# Reading a minibinder interface on a Fulvivirga ABC transporter ATPase

The surface covered by this binder combines loops, strand residues and short helices, with aromatic and aliphatic side chains lying among positively charged ones. It belongs to an ABC transporter ATPase from Fulvivirga, and the sequence shown may be just one domain of that protein. All structures and outcomes here are computed predictions, and none comes from an experiment.

Target sequence: MYVSFDSISDNARLWVYQSSRELTTEEIAKIEPLLEQFINQWTAHGNNLQASYKIYYNRFIALAVDENLHNATGCSIDSSVNFMRSLAQNLNVDLFDRTQIAFKENDEIKIESLNNFKNKVKSGELATEVMVFNNAISLKKELEEKWILPLAESWAGRFLPSTAI

Starting binder, a helical minibinder of 82 residues: NEPTEDERGVLEYIREFRRDVKAGKVAPNDQSEAEYRQVILDLRTLIEFARDNPERRRELRRMLRFVERELRRALRAMRRRQ

Predicted complex (target, then binder):
């Protein structure tokens, strides 16, 4: 059952999907009813899951489930993945390519392959205040403090050259 | 179905991370937890990409089990500090 994203529990289970390109406002308007329709049909053990979505930066689709009442099952998760695959096909985008790294530089979202991103960090081409996306977060409350971090504090901080000099 | 250049780059990162964990170079904290969870999702994605290569899937699944186990250890260590 769809609820507003602001009202769903901060402990809601979360998935973040990154689109291979920026979505247009027309594309977003088309898919929002489809997301809501899927969520209203979304069940576990025959019970409606309390769930929501939010689209960020015209690029990321966050899907949230409040598990206080009913836990998502393996079958429930599979149906959401199948829905997201159909959504990706409808939009002619990829939503599942985890080899592409998103970061924010000068308020602009940029995408690089992991190898290109790593090389840019190692060479110093990327500023240390660049903000890196962590799409592996799993709780709604993590969106505010763990999703987007300065490079040195992020999962990618290991790619920075040694600062011993 | 051969891995792409981008998939090979991700696998190299995963192998580097695993070596550092085995060498005791990954302290349990919020930053390393994010690395573990990133690696776990990447491994699951690579397993799906390798659906037609049983030997690669078995190798990737062994790596996934190792990383999941080490994440649980890291989380336990972090809880003990509280």
């Amino acid at each position: 059952m769809y609820v507003s994203f602001d009202s769903i529990s901060d402990n809601a289970r979360l998935w973040v999907y990154q689109s291979s390109r920026e979505l247009t406002t027309e594309e977003i308007a088309k898919i929002e009813p489809l997301l809501e329709q899927f969520i209203n049909q979304w069940t576990a053990h025959g019970n409606n899951l309390q769930a929501s979505y939010k689209i960020y930066y015209n690029r990321f689709i966050a899907l949230a489930v409040d598990e206080n009442l009913h836990n998502a099952t393996g079958c429930s998760i599979d149906s959401s993945v199948n829905f997201m695959r159909s959504l990706a096909q409808n939009l002619n985008v990829d939503l599942f390519d985890r080899t592409q790294i998103a970061f924010k530089e000068n308020d602009e979202i940029k995408i690089e392959s992991l190898n290109n991103f790593k090389n840019k960090v190692k060479s110093g081409e990327l500023a240390t205040e660049v903000m890196v996306f962590n799409n592996a977060i799993s709780l709604k409350k993590e969106l505010e403090e763990k999703w987007i971090l300065p490079l040195a504090e992020s999962w990618a901080g290991r790619f920075l050259p040694s600062t011993a000099i | 179905n051969e891995p792409t250049e981008d998939e090979r780059g991700v696998l190299e990162y995963i192998r580097e991370f695993r070596r550092d964990v085995k060498a005791g170079k990954v302290a349990p904290n919020d930053q390393s937890e994010a690395e573990y969870r990133q690696v776990i999702l990447d491994l699951r994605t690579l397993i799906e990409f390798a659906r037609d290569n049983p030997e690669r899937r078995r190798e990737l699944r062994r790596m996934l089990r190792f990383v999941e186990r080490e994440l649980r250890r890291a989380l336990r260590a972090m809880r003990r500090r509280q």

At the start, the binder's first helix lies along target T99, L114 and F159, while its second reaches R98, A136 and the stretch from A152 to W155. Each mutant is built on the best design so far, the incumbent, and compared with it.

## 1. E16L+E35Y

Introduced into the starting design, E16L+E35Y produces a large loss in predicted binding. Binder E16, in helix 1, forms a salt bridge with target K118. Binder E35, in helix 2, forms another with R158 and rests against W155. The mutant cannot be placed reliably on the target. Removing both negative charges plausibly costs it the match to this basic surface, but the blame cannot be divided between the swaps.

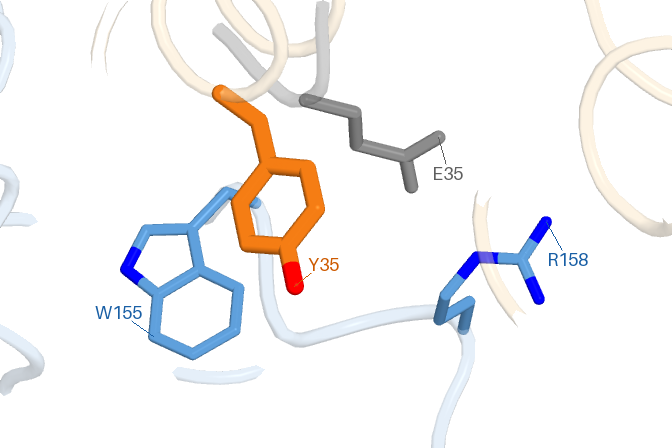
E35Y near target W155 and R158, overlaid on the earlier design's pose, with the old side chain gray, the new one orange and target residues blue. The close-ups each come from a single predicted structure, whose polar contacts are dashed; a bond that most other predictions lack is treated as absent in the text.

## 2. Y36L+A77V

The Y36L+A77V variant is predicted to leave the binder better able to bind the target. Neither position 36 in helix 2 nor position 77 in helix 3 touches the target consistently, before or after. Binder Y13 and E35 even lose their packing against target W155, so contacts do not explain the gain. Better packing within the binder is one possibility. Both swaps pass into the new incumbent.

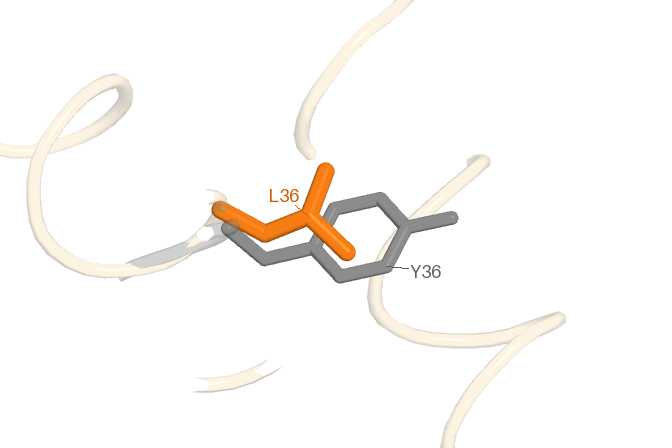
Y36L, with no target residue near enough to be drawn.

## 3. F17W

As far as predicted binding goes, F17W is strongly detrimental. Binder F17, in helix 1, only grazes target R158, and with tryptophan there the model finds no dependable binding arrangement. A residue with so little target contact may matter mainly to the binder's own packing, where a larger ring could be hard to accommodate.

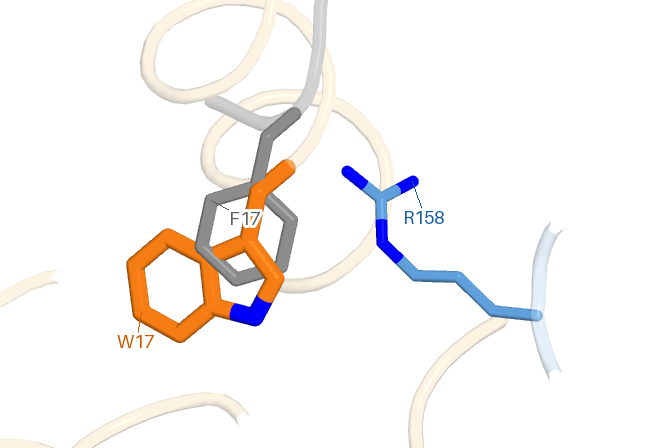
F17W beside target R158.

## 4. F17Y

Introduced into the incumbent, F17Y produces a steep drop in computed binding. The light touch of binder F17 on target R158 again gives way to an unresolved complex. Tyrosine adds only a hydroxyl, but like tryptophan it brings both extra size and a polar group. The inference is that this site suits a snug, purely nonpolar ring.

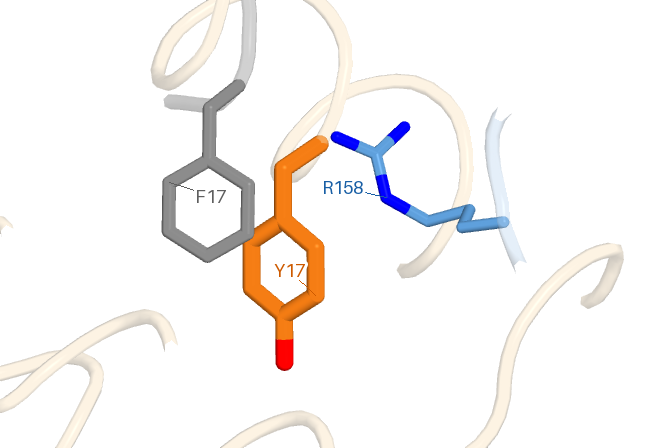
F17Y beside target R158, overlaid on the earlier design's pose.

## 5. F17W+A34Y

The F17W+A34Y variant is expected to be far less able to bind the target. Binder A34, in helix 2, sets its methyl group against target W155, while F17 skims R158. The mutant has no trustworthy placement. Tyrosine might crowd W155, but F17W is already damaging alone, so this result says little about position 34.

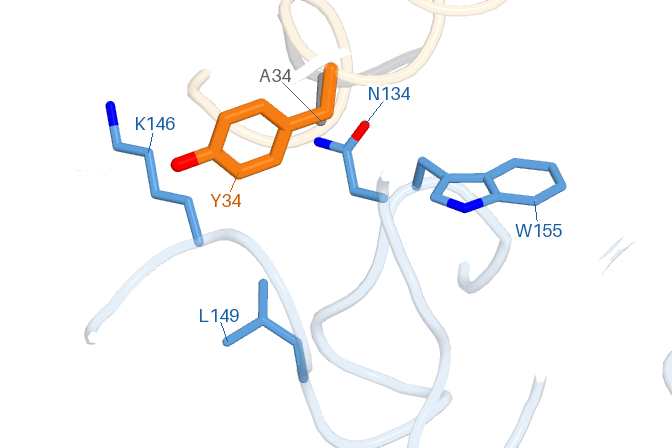
A34Y near target N134, K146, L149 and W155, overlaid on the earlier design's pose.

## 6. F17W+Q38F

For modelled binding, F17W+Q38F is highly detrimental. Binder Q38, in helix 2, lies against target A136 and W155, and phenylalanine replaces its polar amide with a bulky ring. Once more the complex is too uncertain to show new contacts. Since F17W could account for the whole loss, the effect of Q38F stays unknown.

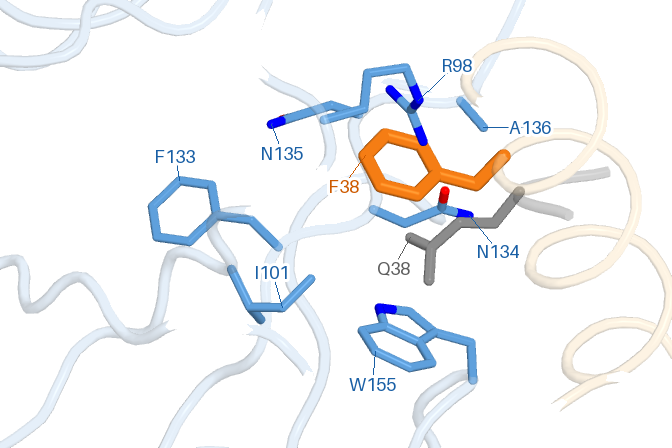
Q38F among target residues including N134, A136 and W155, overlaid on the earlier design's pose.

## 7. D6Y+E16Y

Placed in the incumbent, D6Y+E16Y produces a large predicted loss in binding. In helix 1, binder D6 touches target T99 and hydrogen bonds to Q100, while E16 pairs with K118. With tyrosines in place of both acids, the binder has no well-defined position on the target. Lost polar contacts or added bulk could be responsible, at either site.

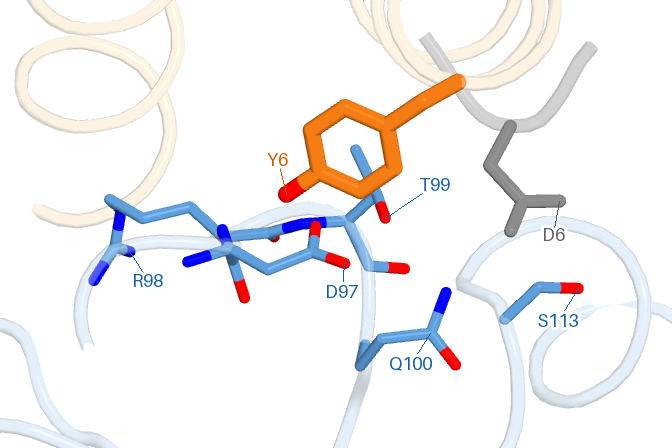
D6Y near target D97, T99, Q100 and S113, overlaid on the earlier design's pose.

## 8. L41K

The L41K variant is predicted to be much less able to bind the target. Binder L41, in helix 2, nestles against target R98 and A136, whereas the lysine mutant settles into no credible complex. Leucine suits alanine and the hydrocarbon stem of arginine. Lysine probably forces a positive charge into this close contact, next to the positive charge of R98.

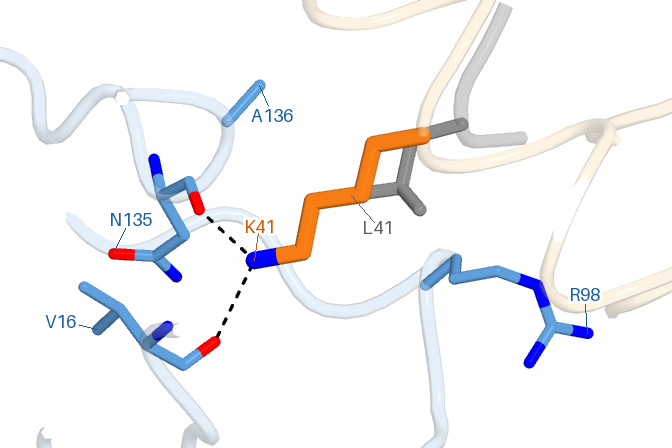
L41K near target V16, R98, N135 and A136.

## 9. D6R+F17Y

In terms of computed binding, D6R+F17Y is severely detrimental. The swaps reverse the charge of binder D6, which contacts target T99 and Q100, and alter F17 beside R158. No reliable arrangement emerges. F17Y causes a large loss by itself, so arginine at position 6 cannot be judged from this pair.

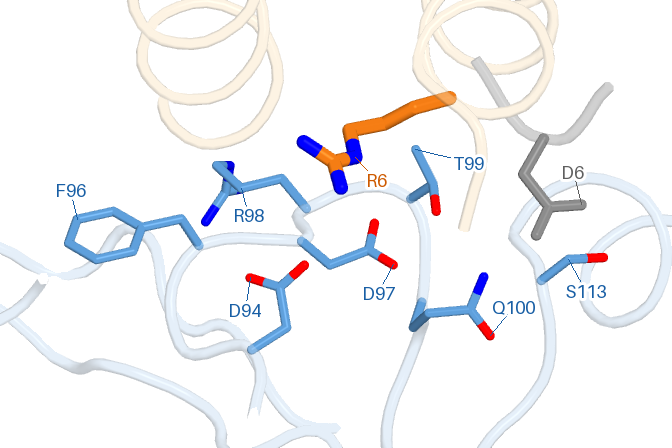
D6R near target D97, R98, T99 and Q100, overlaid on the earlier design's pose.

## 10. E48D

Introduced into the incumbent, E48D produces a loss in predicted binding. At binder position 48, in helix 2, both acids only brush target R85. Elsewhere, binder E16 gains a salt bridge with K122 and F17 settles against R158, so the contacts do not account for the decline. Aspartate is generally less favorable in a helix than glutamate, which may contribute.

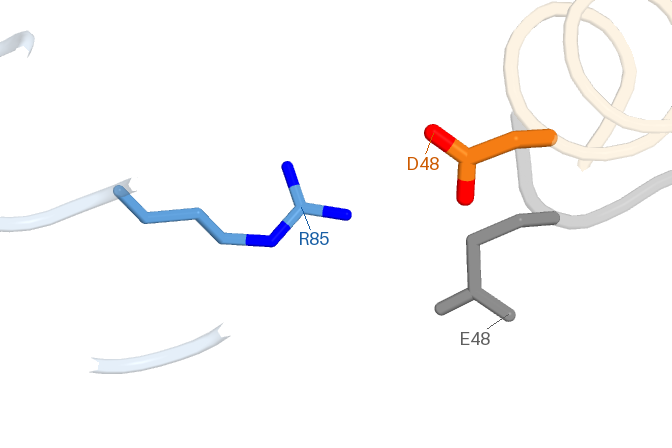
E48D beside target R85.

## 11. D42M

The D42M variant is expected to leave the binder better able to bind the target. Binder D42, in helix 2, forms a salt bridge with target R98. Methionine gives this up and reaches L114 and W155 instead. Binder E35 regains its packing against W155, and T45 now touches T99 and hydrogen bonds to the R98 backbone, although D6 loses its hold on T99 and Q100.

A flexible, nonpolar side chain suits leucine and tryptophan, and covering them appears to be worth more than the charge pair. D42M joins Y36L+A77V in the incumbent.

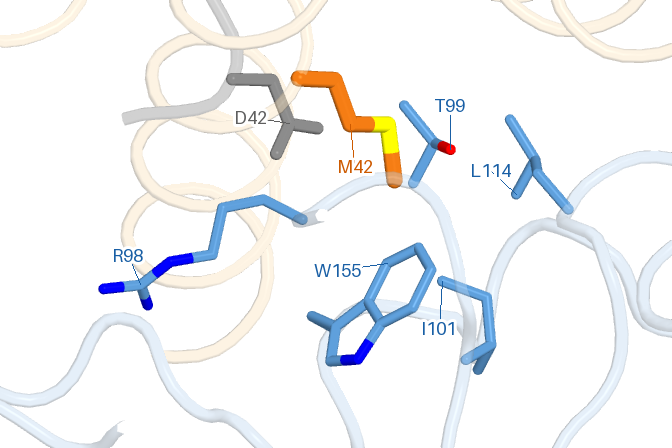
D42M among target R98, T99, I101, L114 and W155.

## 12. D20E

As far as predicted binding goes, D20E is about neutral. Binder position 20, in helix 1, forms a salt bridge with target R158 using either acid. The long, flexible arginine can presumably adjust to the extra methylene. The incumbent keeps aspartate.

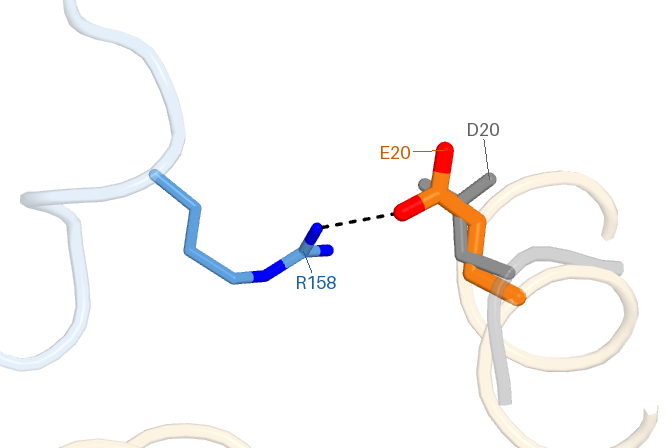
D20E beside target R158.

## 13. E16W

Introduced into the incumbent, E16W produces essentially no net change in modelled binding. Binder E16 surrenders its salt bridge with target K118, and tryptophan lies against R158 and F159. The new packing seems to offset the lost charge pair. That bridge is therefore replaceable here, a reason not to blame position 16 alone for the earlier paired losses. The swap is not kept.

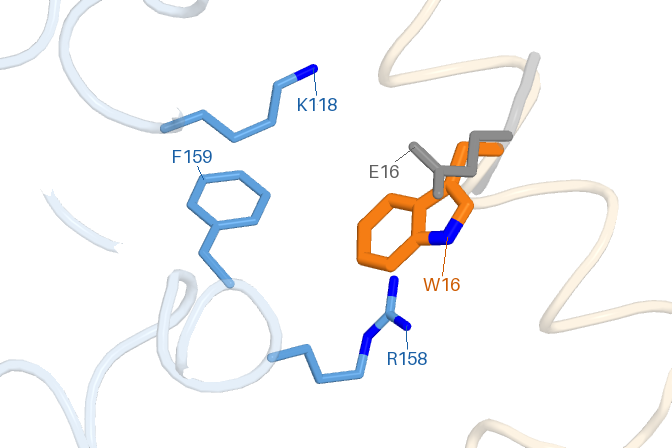
E16W near target K118, R158 and F159.

## 14. A34V

The A34V variant is predicted to be less able to bind the target. Binder A34 touches target W155, and valine touches N134 as well. Helix 1 gains contacts, through D6 with Q100 and through Y13 with W155 and R158. In helix 2, however, Q38 loses a hydrogen bond to N134, Q31 its packing against S154, and M42 its contact with L114. The branched side chain may nudge this helix out of its close fit.

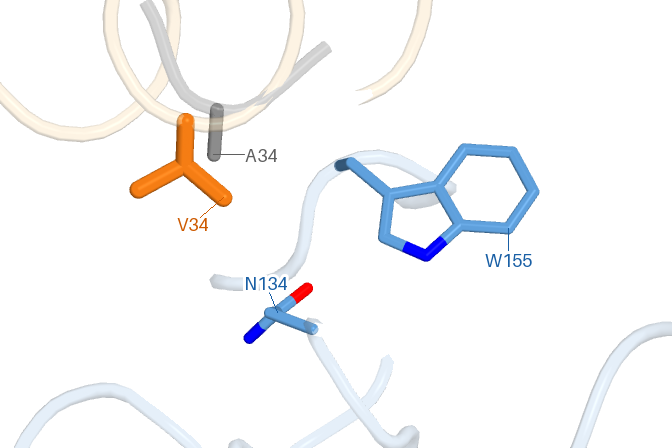
A34V beside target N134 and W155.

## 15. D6L

For computed binding, D6L is strongly detrimental. In this incumbent, binder D6 only skims target Q100 and S113, and leucine sits just as lightly by D97, T99 and Q100. Binder Y13 gains contact with K118, but Q38 loses its hydrogen bond to N134, M42 its packing against W155, and T45 its bond to the R98 backbone. Aspartate may suit these polar surroundings or stabilize the start of helix 1, though the local contacts do not explain so large a loss.

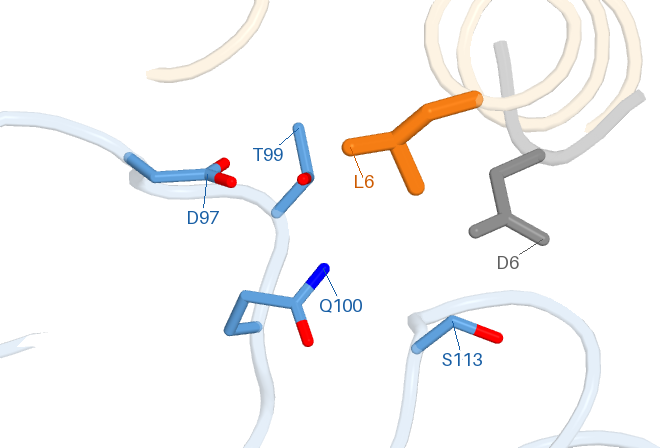
D6L near target D97, T99, Q100 and S113.

## The resulting design

The best design overall carries Y36L+D42M+A77V. Its predicted binding is far better than that of the start, and its interface is modelled with confidence.

Final sequence: NEPTEDERGVLEYIREFRRDVKAGKVAPNDQSEAELRQVILMLRTLIEFARDNPERRRELRRMLRFVERELRRALRVMRRRQ

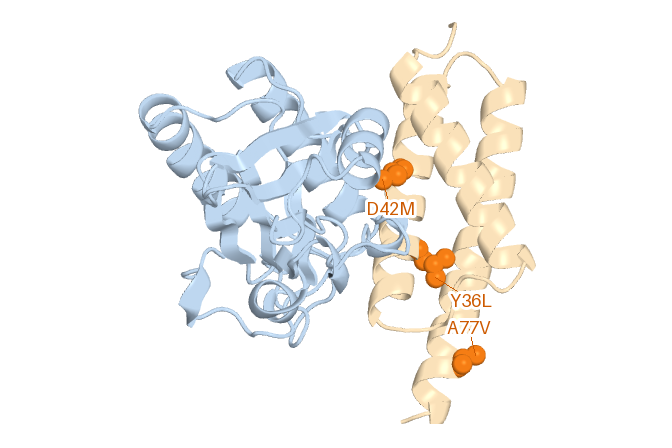
The final complex, with the target pale blue, the binder pale orange and the side chains that differ from the start as orange spheres.

## What this target wants

The predictions favor nonpolar cover for target L114 and W155. Binder V10, Y13 and M42 meet L114, while A34, E35, Q38 and M42 surround W155. Flexible methionine is preferred to aspartate at position 42, small alanine to valine at 34, and leucine to lysine at 41, beside target R98 and A136.

Around this patch, the favored design supplies polar partners. Binder D20 and E35 pair with target R158, and either acid serves at 20. Position 16 accepts an acid facing K118 or a tryptophan against R158 and F159. Binder Q31 hydrogen bonds to the backbone of A152 and S154, Q38 to N134, and T45 to the backbone of R98, although none of these three was varied alone.

The predictions also favor keeping binder D6, F17 and E48, despite their slight contact with the target, and retaining L36 and V77 as a pair. They argue against a larger, more polar ring at 17, a positive charge at 41, branching at 34, leucine at 6 and a shorter acid at 48.